# Mutating a nanobody against Lentzea IscA

The starting design was a 114-residue nanobody (VHH) with no well-defined modelled position on its target, the Fe-S cluster assembly iron-binding protein IscA from Lentzea. All structures and outcomes here were computed, and none was measured.

Target sequence: MLEISSAAASAIDDLTGAGERAGLRIQITAETDAGAALSAAVTEQSGPDDQLIRASTGAKVFIEPAAALYLTDKVLDVRKDVDGKVQFTFHGKV

Starting nanobody: QVQLVESGGGLVQAGGSLRLSCAASGSISNYFYMGWYRQAPGKQRELVAAIFRSGNAGYADSVKGRFTLSRDNAKNTVYLQMNSLKPEDTAVYYCNVASEGRYWGQGTQVTVSS

Computed backbone of the complex, before any changes:
Amino acid sequence: MLEISSAAASAIDDLTGAGERAGLRIQITAETDAGAALSAAVTEQSGPDDQLIRASTGAKVFIEPAAALYLTDKVLDVRKDVDGKVQFTFHGKV
Amino acid sequence: QVQLVESGGGLVQAGGSLRLSCAASGSISNYFYMGWYRQAPGKQRELVAAIFRSGNAGYADSVKGRFTLSRDNAKNTVYLQMNSLKPEDTAVYYCNVASEGRYWGQGTQVTVSS
């Protein structure tokens, strides 16, 4: 099961505001020899087969089923780039 | 522009085995993953197994250890070997290919009787 860091949960809350239906949707957009390429985007509507995960903050993450299988042992985290923009990342559990 | 042809479904006794095939026709050289979903009457469709272009495969917990997904890239075909079948595995099984678009087969019925 994908884990959600506290920083990522806070970032999702900031990006979604008070919307009860809003959350972060994760899906596979490509695959390379090094692994799957994933997107993470704010949405008010999940896919029909998405898995729902709630962070401890109540933030919603909707995961396309194939992405969920790919991310079984991963953590959703966040960093800011040089422009201060939020970038969601995935890394292994320790 | 992609057609998916499933085969291998049928009626089988509990504890038995079936092998499903899904052959893709048309151009899918840049697919992200191929796999199998299933839907039992009155239930939501669920992902059973997926194999990524890298060769990594993932399985739903309910089938892990009993089902094995494999791929023949030269034939654009995935195979689902289903062993130790249970009545709970009874469903229509759908092949799925995800690329720039998502493509679905027509479904093949698997019925497991006790």

Numbering runs sequentially along each chain, without an antibody scheme. Mutations are always in the binder, and each round was built on and compared with the running best, initially the starting design.

## Round 1: F32->G, G58->I and R102->F

In the variant combining F32->G in CDR1, G58->I in CDR2 and R102->F in CDR3, predicted recognition of the target was poorer. Neither it nor its parent docked convincingly, so no particular contact could be blamed.

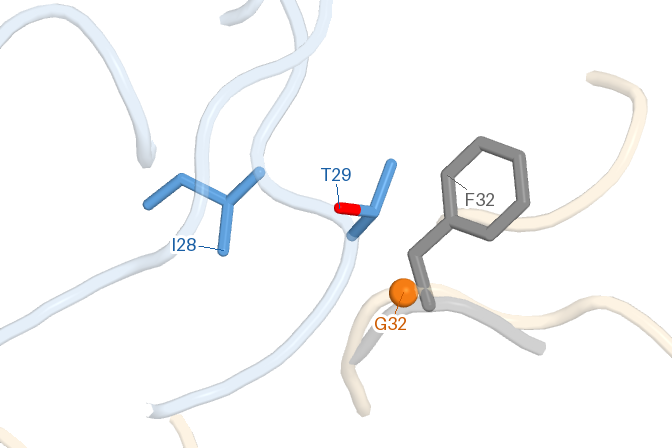
F32->G near target I28 and T29, with the old binder overlaid on the new pose; close-ups show old side chains gray, new ones orange and target residues blue. The close-ups each come from a single predicted structure, whose polar contacts are dashed; some don't hold up in repeat predictions, and the text doesn't count them.

## Round 2: Y33->F and S54->G

For Y33->F in CDR1 with S54->G in CDR2, the computed call was that binding went down. Each mutation removed a hydroxyl group, but the pose stayed uncertain, leaving no evidence of what either hydroxyl had done.

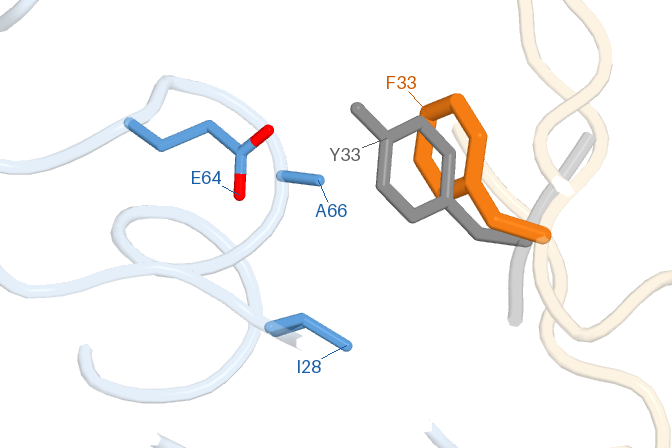
Y33->F with target I28, E64 and A66.

## Round 3: S54->E and G58->F

Predicted affinity after S54->E and G58->F stood below that of the running best. CDR2 gained a negative charge and an aromatic ring without finding a dependable seat on the target.

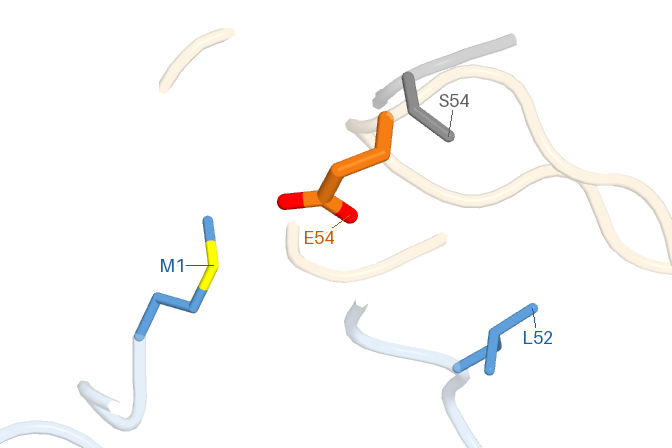
S54->E near the target's M1 and L52, with the old binder overlaid on the new pose.

## Round 4: Y33->F

Carrying Y33->F alone, the binder underperformed the running best in modelled binding. Losing this hydroxyl was thus unfavorable by itself, although the unresolved pose did not show why.

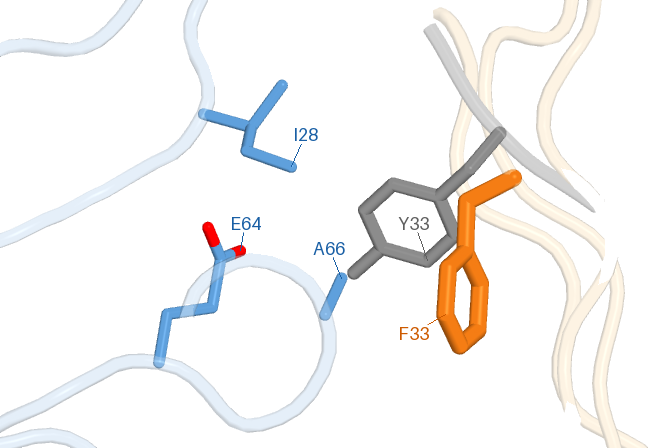
Y33->F beside target I28, E64 and A66.

## Round 5: F32->L, Y33->R and F52->K

Together, F32->L, Y33->R and the CDR2 mutation F52->K were predicted to be detrimental to binding. Three aromatic rings went and two positive charges arrived. With no trustworthy pose, their effects could not be separated.

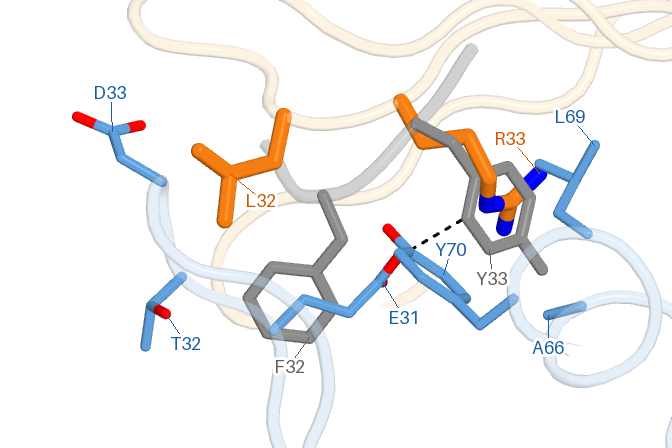
Y33->R and F32->L near target E31, D33, A66 and Y70, with the old binder overlaid on the new pose.

## Round 6: Y33->S

Y33->S came out of the prediction as probably looser than the running best. Serine kept a hydroxyl but gave up the ring, and there was again no reliable interface to interpret.

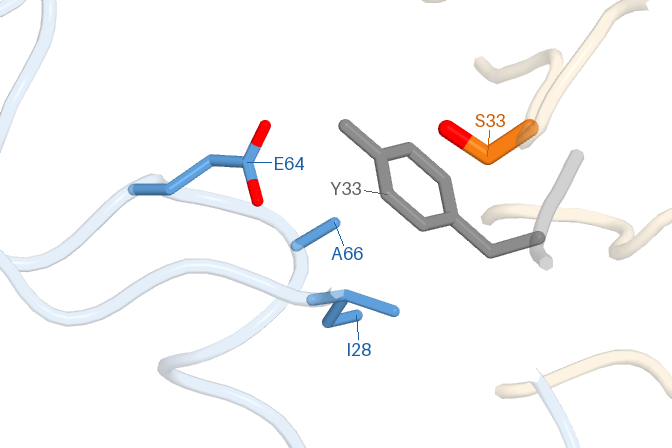
Y33->S with target I28, E64 and A66.

## Round 7: G58->N

In the G58->N variant, modelled recognition was poorer. Asparagine added a polar side chain and restricted the backbone's freedom, but the binder remained too uncertainly placed to tell which mattered.

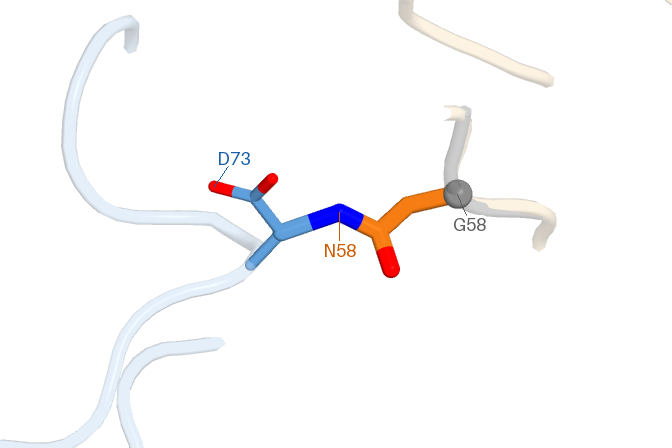
G58->N near target D73, with the old binder overlaid on the new pose.

## Round 8: F32->Y

The call for F32->Y was that predicted binding stayed about flat. The extra hydroxyl did not settle the pose, and the starting design remained the running best.

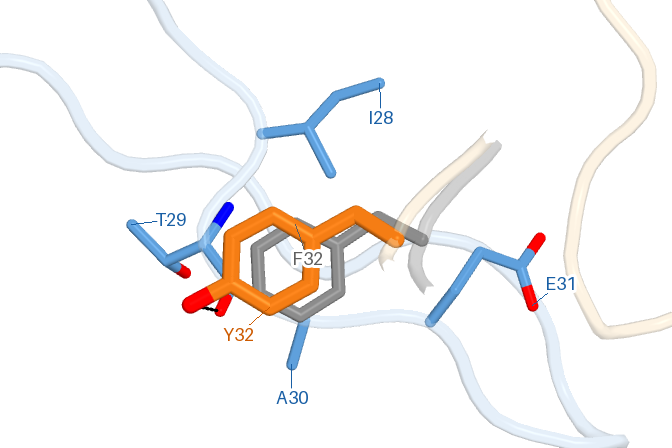
F32->Y with target I28, T29, A30 and E31.

## Round 9: F52->L

Computed affinity after F52->L stood above that of the running best, and the mutation was kept. The binder now had a defined pose, with L52 resting against target E31 and A36, both in strands, and the helical Y70. Leucine is hydrophobic like phenylalanine but smaller, and it may have fitted between these elements more easily than a flat ring.

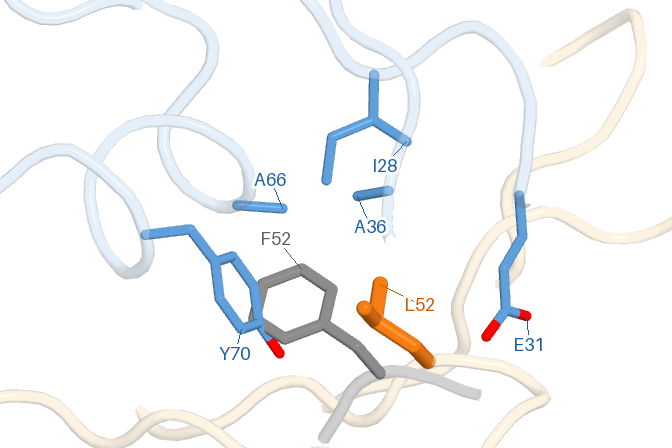
F52->L among target I28, E31, A36, A66 and Y70.

## Round 10: S54->K

With S54->K, the binder underperformed the running best in predicted binding. S54 had hydrogen-bonded to target E31 through both backbone and side chain. Lysine kept the backbone bond, lay against E31 and formed a salt bridge with target D33, but lost the side-chain bond.

Elsewhere, binder F32 left target I28 and A30, and binder R102 lost its salt bridge with target E64. The new ion pair apparently did not repay these losses, so serine stayed.

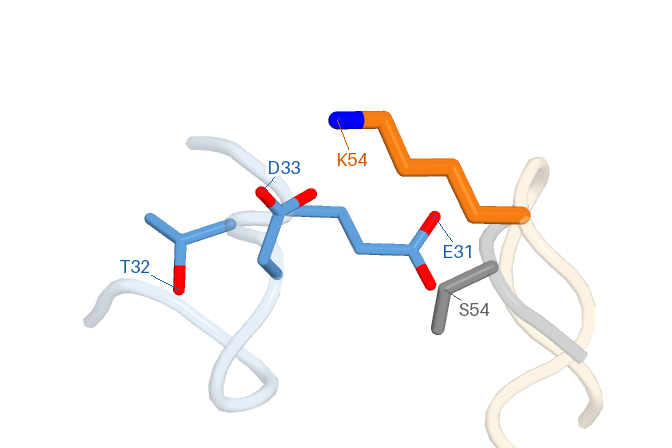
S54->K with target E31, T32 and D33.

## Round 11: F32->L

Applied alone, F32->L was predicted to be beneficial for binding, and it joined L52 in the running best. Phenylalanine had covered target I28, T29 and A30, whereas leucine touched only T29. The contacts therefore did not explain the gain, though a smaller side chain may have let CDR1 sit more comfortably.

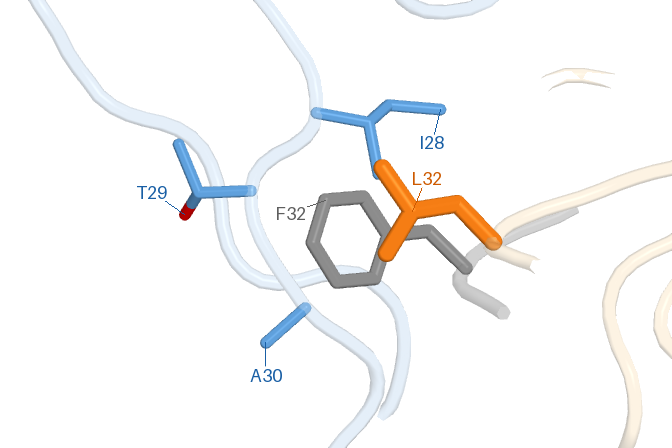
F32->L beside target I28, T29 and A30.

## Round 12: R53->V and G58->H

R53->V with G58->H, both in CDR2, was flagged in the prediction as probably far looser than the running best. R53 had made a backbone hydrogen bond to target E31, and G58 one to target Y70. The variant had no credible pose. Either a branched valine or a ring replacing glycine could have disturbed the loop.

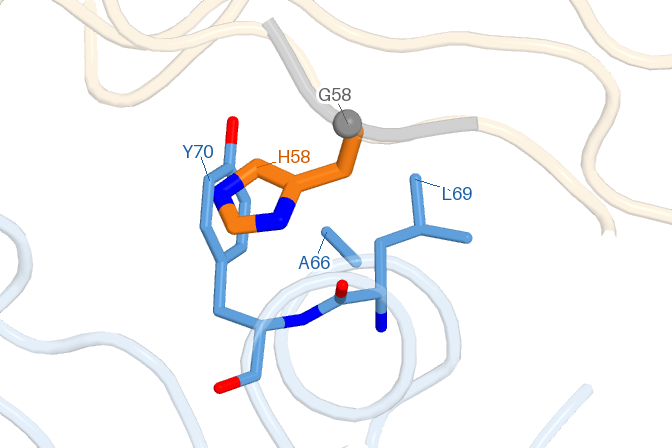
G58->H near target A66, L69 and Y70, with the variant overlaid on the earlier design's pose.

## Round 13: Y33->H, A50->W and L52->F

In the variant with Y33->H, A50->W in CDR2 and L52->F, predicted recognition was much poorer. Y33 had packed against target I28, E64 and A66 and hydrogen-bonded to E64. A50 had made a backbone bond to target Y70, against which L52 also lay. The defined pose was lost. Crowding by two larger rings near Y70 was a plausible cause, but histidine could also have contributed.

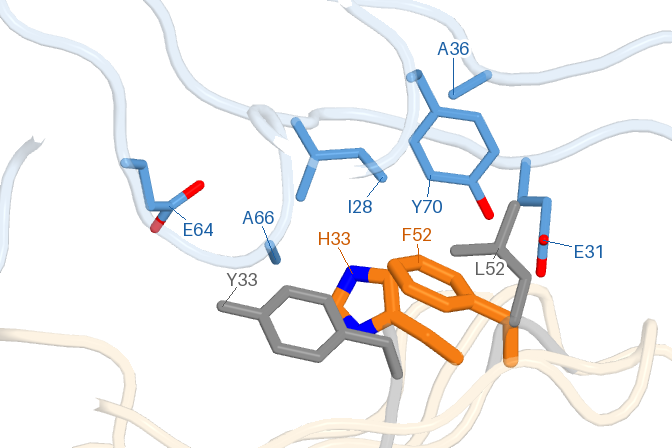
L52->F and Y33->H with target I28, E31, A36, E64, A66 and Y70.

## Round 14: L32->Q, N56->V and G58->W

For L32->Q with the CDR2 mutations N56->V and G58->W, the computed call was that binding fell sharply. Beforehand, L32 had touched target T29, and N56 and G58 had each made a backbone hydrogen bond to target Y70. Afterwards the binder could not be placed reliably. Added polarity at 32, branching at 56 and bulk at 58 were all suspects.

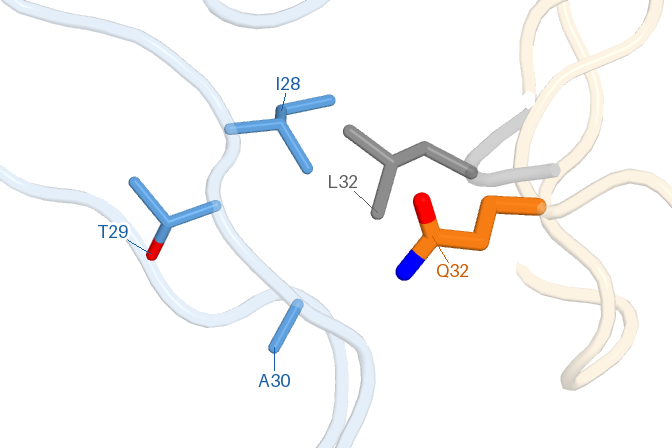
L32->Q near target I28, T29 and A30, with the variant overlaid on the earlier design's pose.

## Round 15: Y31->F, N56->R and G58->L

Predicted affinity after Y31->F in CDR1, N56->R and G58->L stood far below that of the running best. Binder position 31 made no lasting contact with either ring. Both 56 and 58 lost their backbone bonds to target Y70: arginine only grazed it, while leucine packed against L69 and Y70.

Binder L32, Y33 and L52 also lost contact with target T29, I28 and A36, respectively, suggesting that the loops had loosened along the strands.

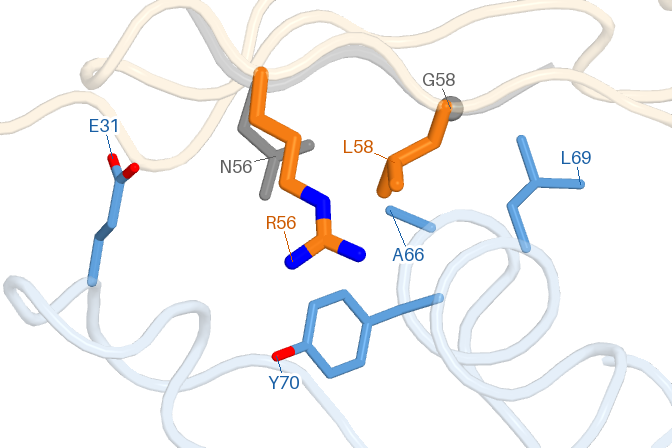
G58->L and N56->R with target E31, A66, L69 and Y70.

## Round 16: Y33->I and G58->L

Carrying Y33->I and G58->L, the binder outperformed the running best in modelled binding, and both were kept. Isoleucine retained tyrosine's packing on target I28 and A66 but gave up its contact and hydrogen bond with E64. L58 exchanged glycine's backbone bond for packing on target L69 and Y70.

Binder L52 lost target A36 and Y70, and N56 lost its bond to Y70. Aliphatic side chains on these hydrophobic patches presumably compensated, though neither mutation could be credited alone. Leucine at 58 was evidently compatible with a predicted gain, so its partners mattered in round 15.

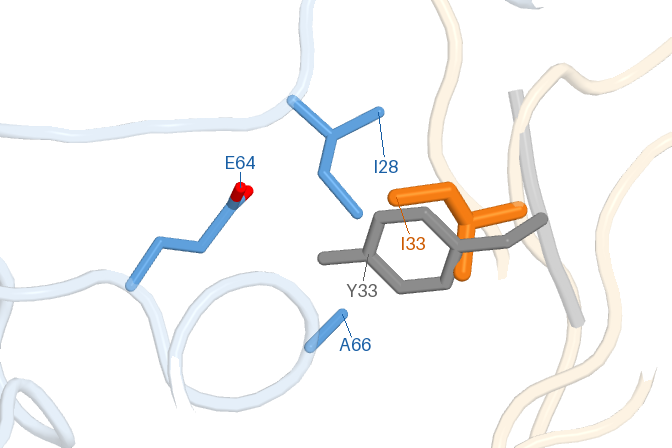
Y33->I with target I28, E64 and A66.

## Round 17: N56->I, A98->R and R102->S

N56->I, together with A98->R and R102->S in CDR3, was predicted to be beneficial for binding, and all three were kept. A98 had made no stable contact, but arginine reached target E64, packing against it and forming a salt bridge, and also hydrogen-bonded to the backbone of target I28.

N56 had only brushed target E31, and I56 only brushed E31 and G35. By this stage R102 had no persistent contact, and S102 made none either. R98 was the likeliest source of the gain, since it paired with the acid that Y33 had vacated, but it was never tested alone.

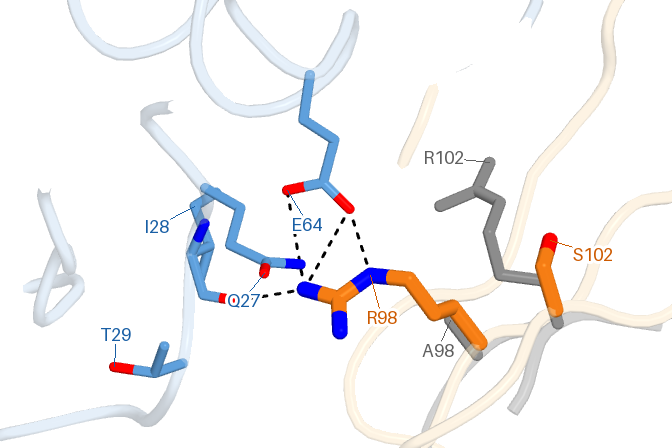
A98->R and R102->S with target Q27, I28, T29 and E64.

## The resulting design

The best design overall carried F32->L, Y33->I, F52->L, N56->I, G58->L, A98->R and R102->S. Its predicted binding was far better than the start's, and its modelled interface was well defined.

Final nanobody: QVQLVESGGGLVQAGGSLRLSCAASGSISNYLIMGWYRQAPGKQRELVAAILRSGIALYADSVKGRFTLSRDNAKNTVYLQMNSLKPEDTAVYYCNVRSEGSYWGQGTQVTVSS

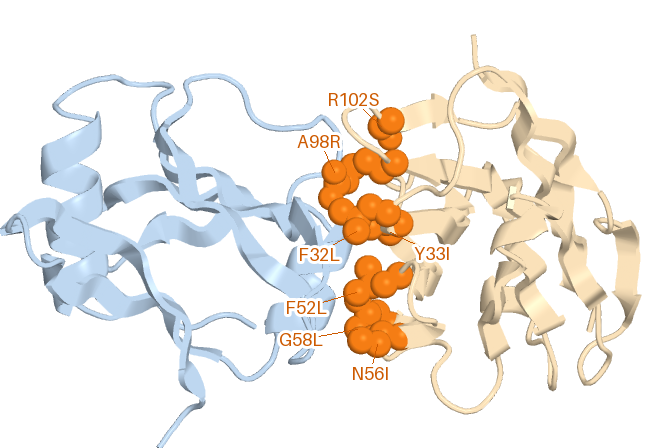
The whole final complex, with the target pale blue, the binder pale orange and side chains that differ from the start as orange spheres.

## What this target wants

The predictions favored medium-sized aliphatic side chains across the target's strand and helix. In the final model, binder L32 covered target I28, T29 and A30, I33 bridged I28 and A66, L52 lay against E31, and L58 covered L69 and Y70. The evidence was cleanest at 32 and 52, where leucine beat phenylalanine as a single mutation. The unchanged framework extended this surface, with L47 on target P65, A66 and L69, and Y37 on D49 and P65.

The target's acids were best served by well-placed polar partners. Binder R53 and S54 held E31 through backbone hydrogen bonds, with another from the serine hydroxyl, while R98 paired with E64 and framework R45 with D49.

The predictions argued against lysine at 54, despite its salt bridge. More tentatively, they disfavored aromatic rings at 50 and 58, which appeared only in combinations that fared worse. Overall, they favored compact hydrophobic packing, an undisturbed grip on E31 and positive charges within reach of E64 and D49.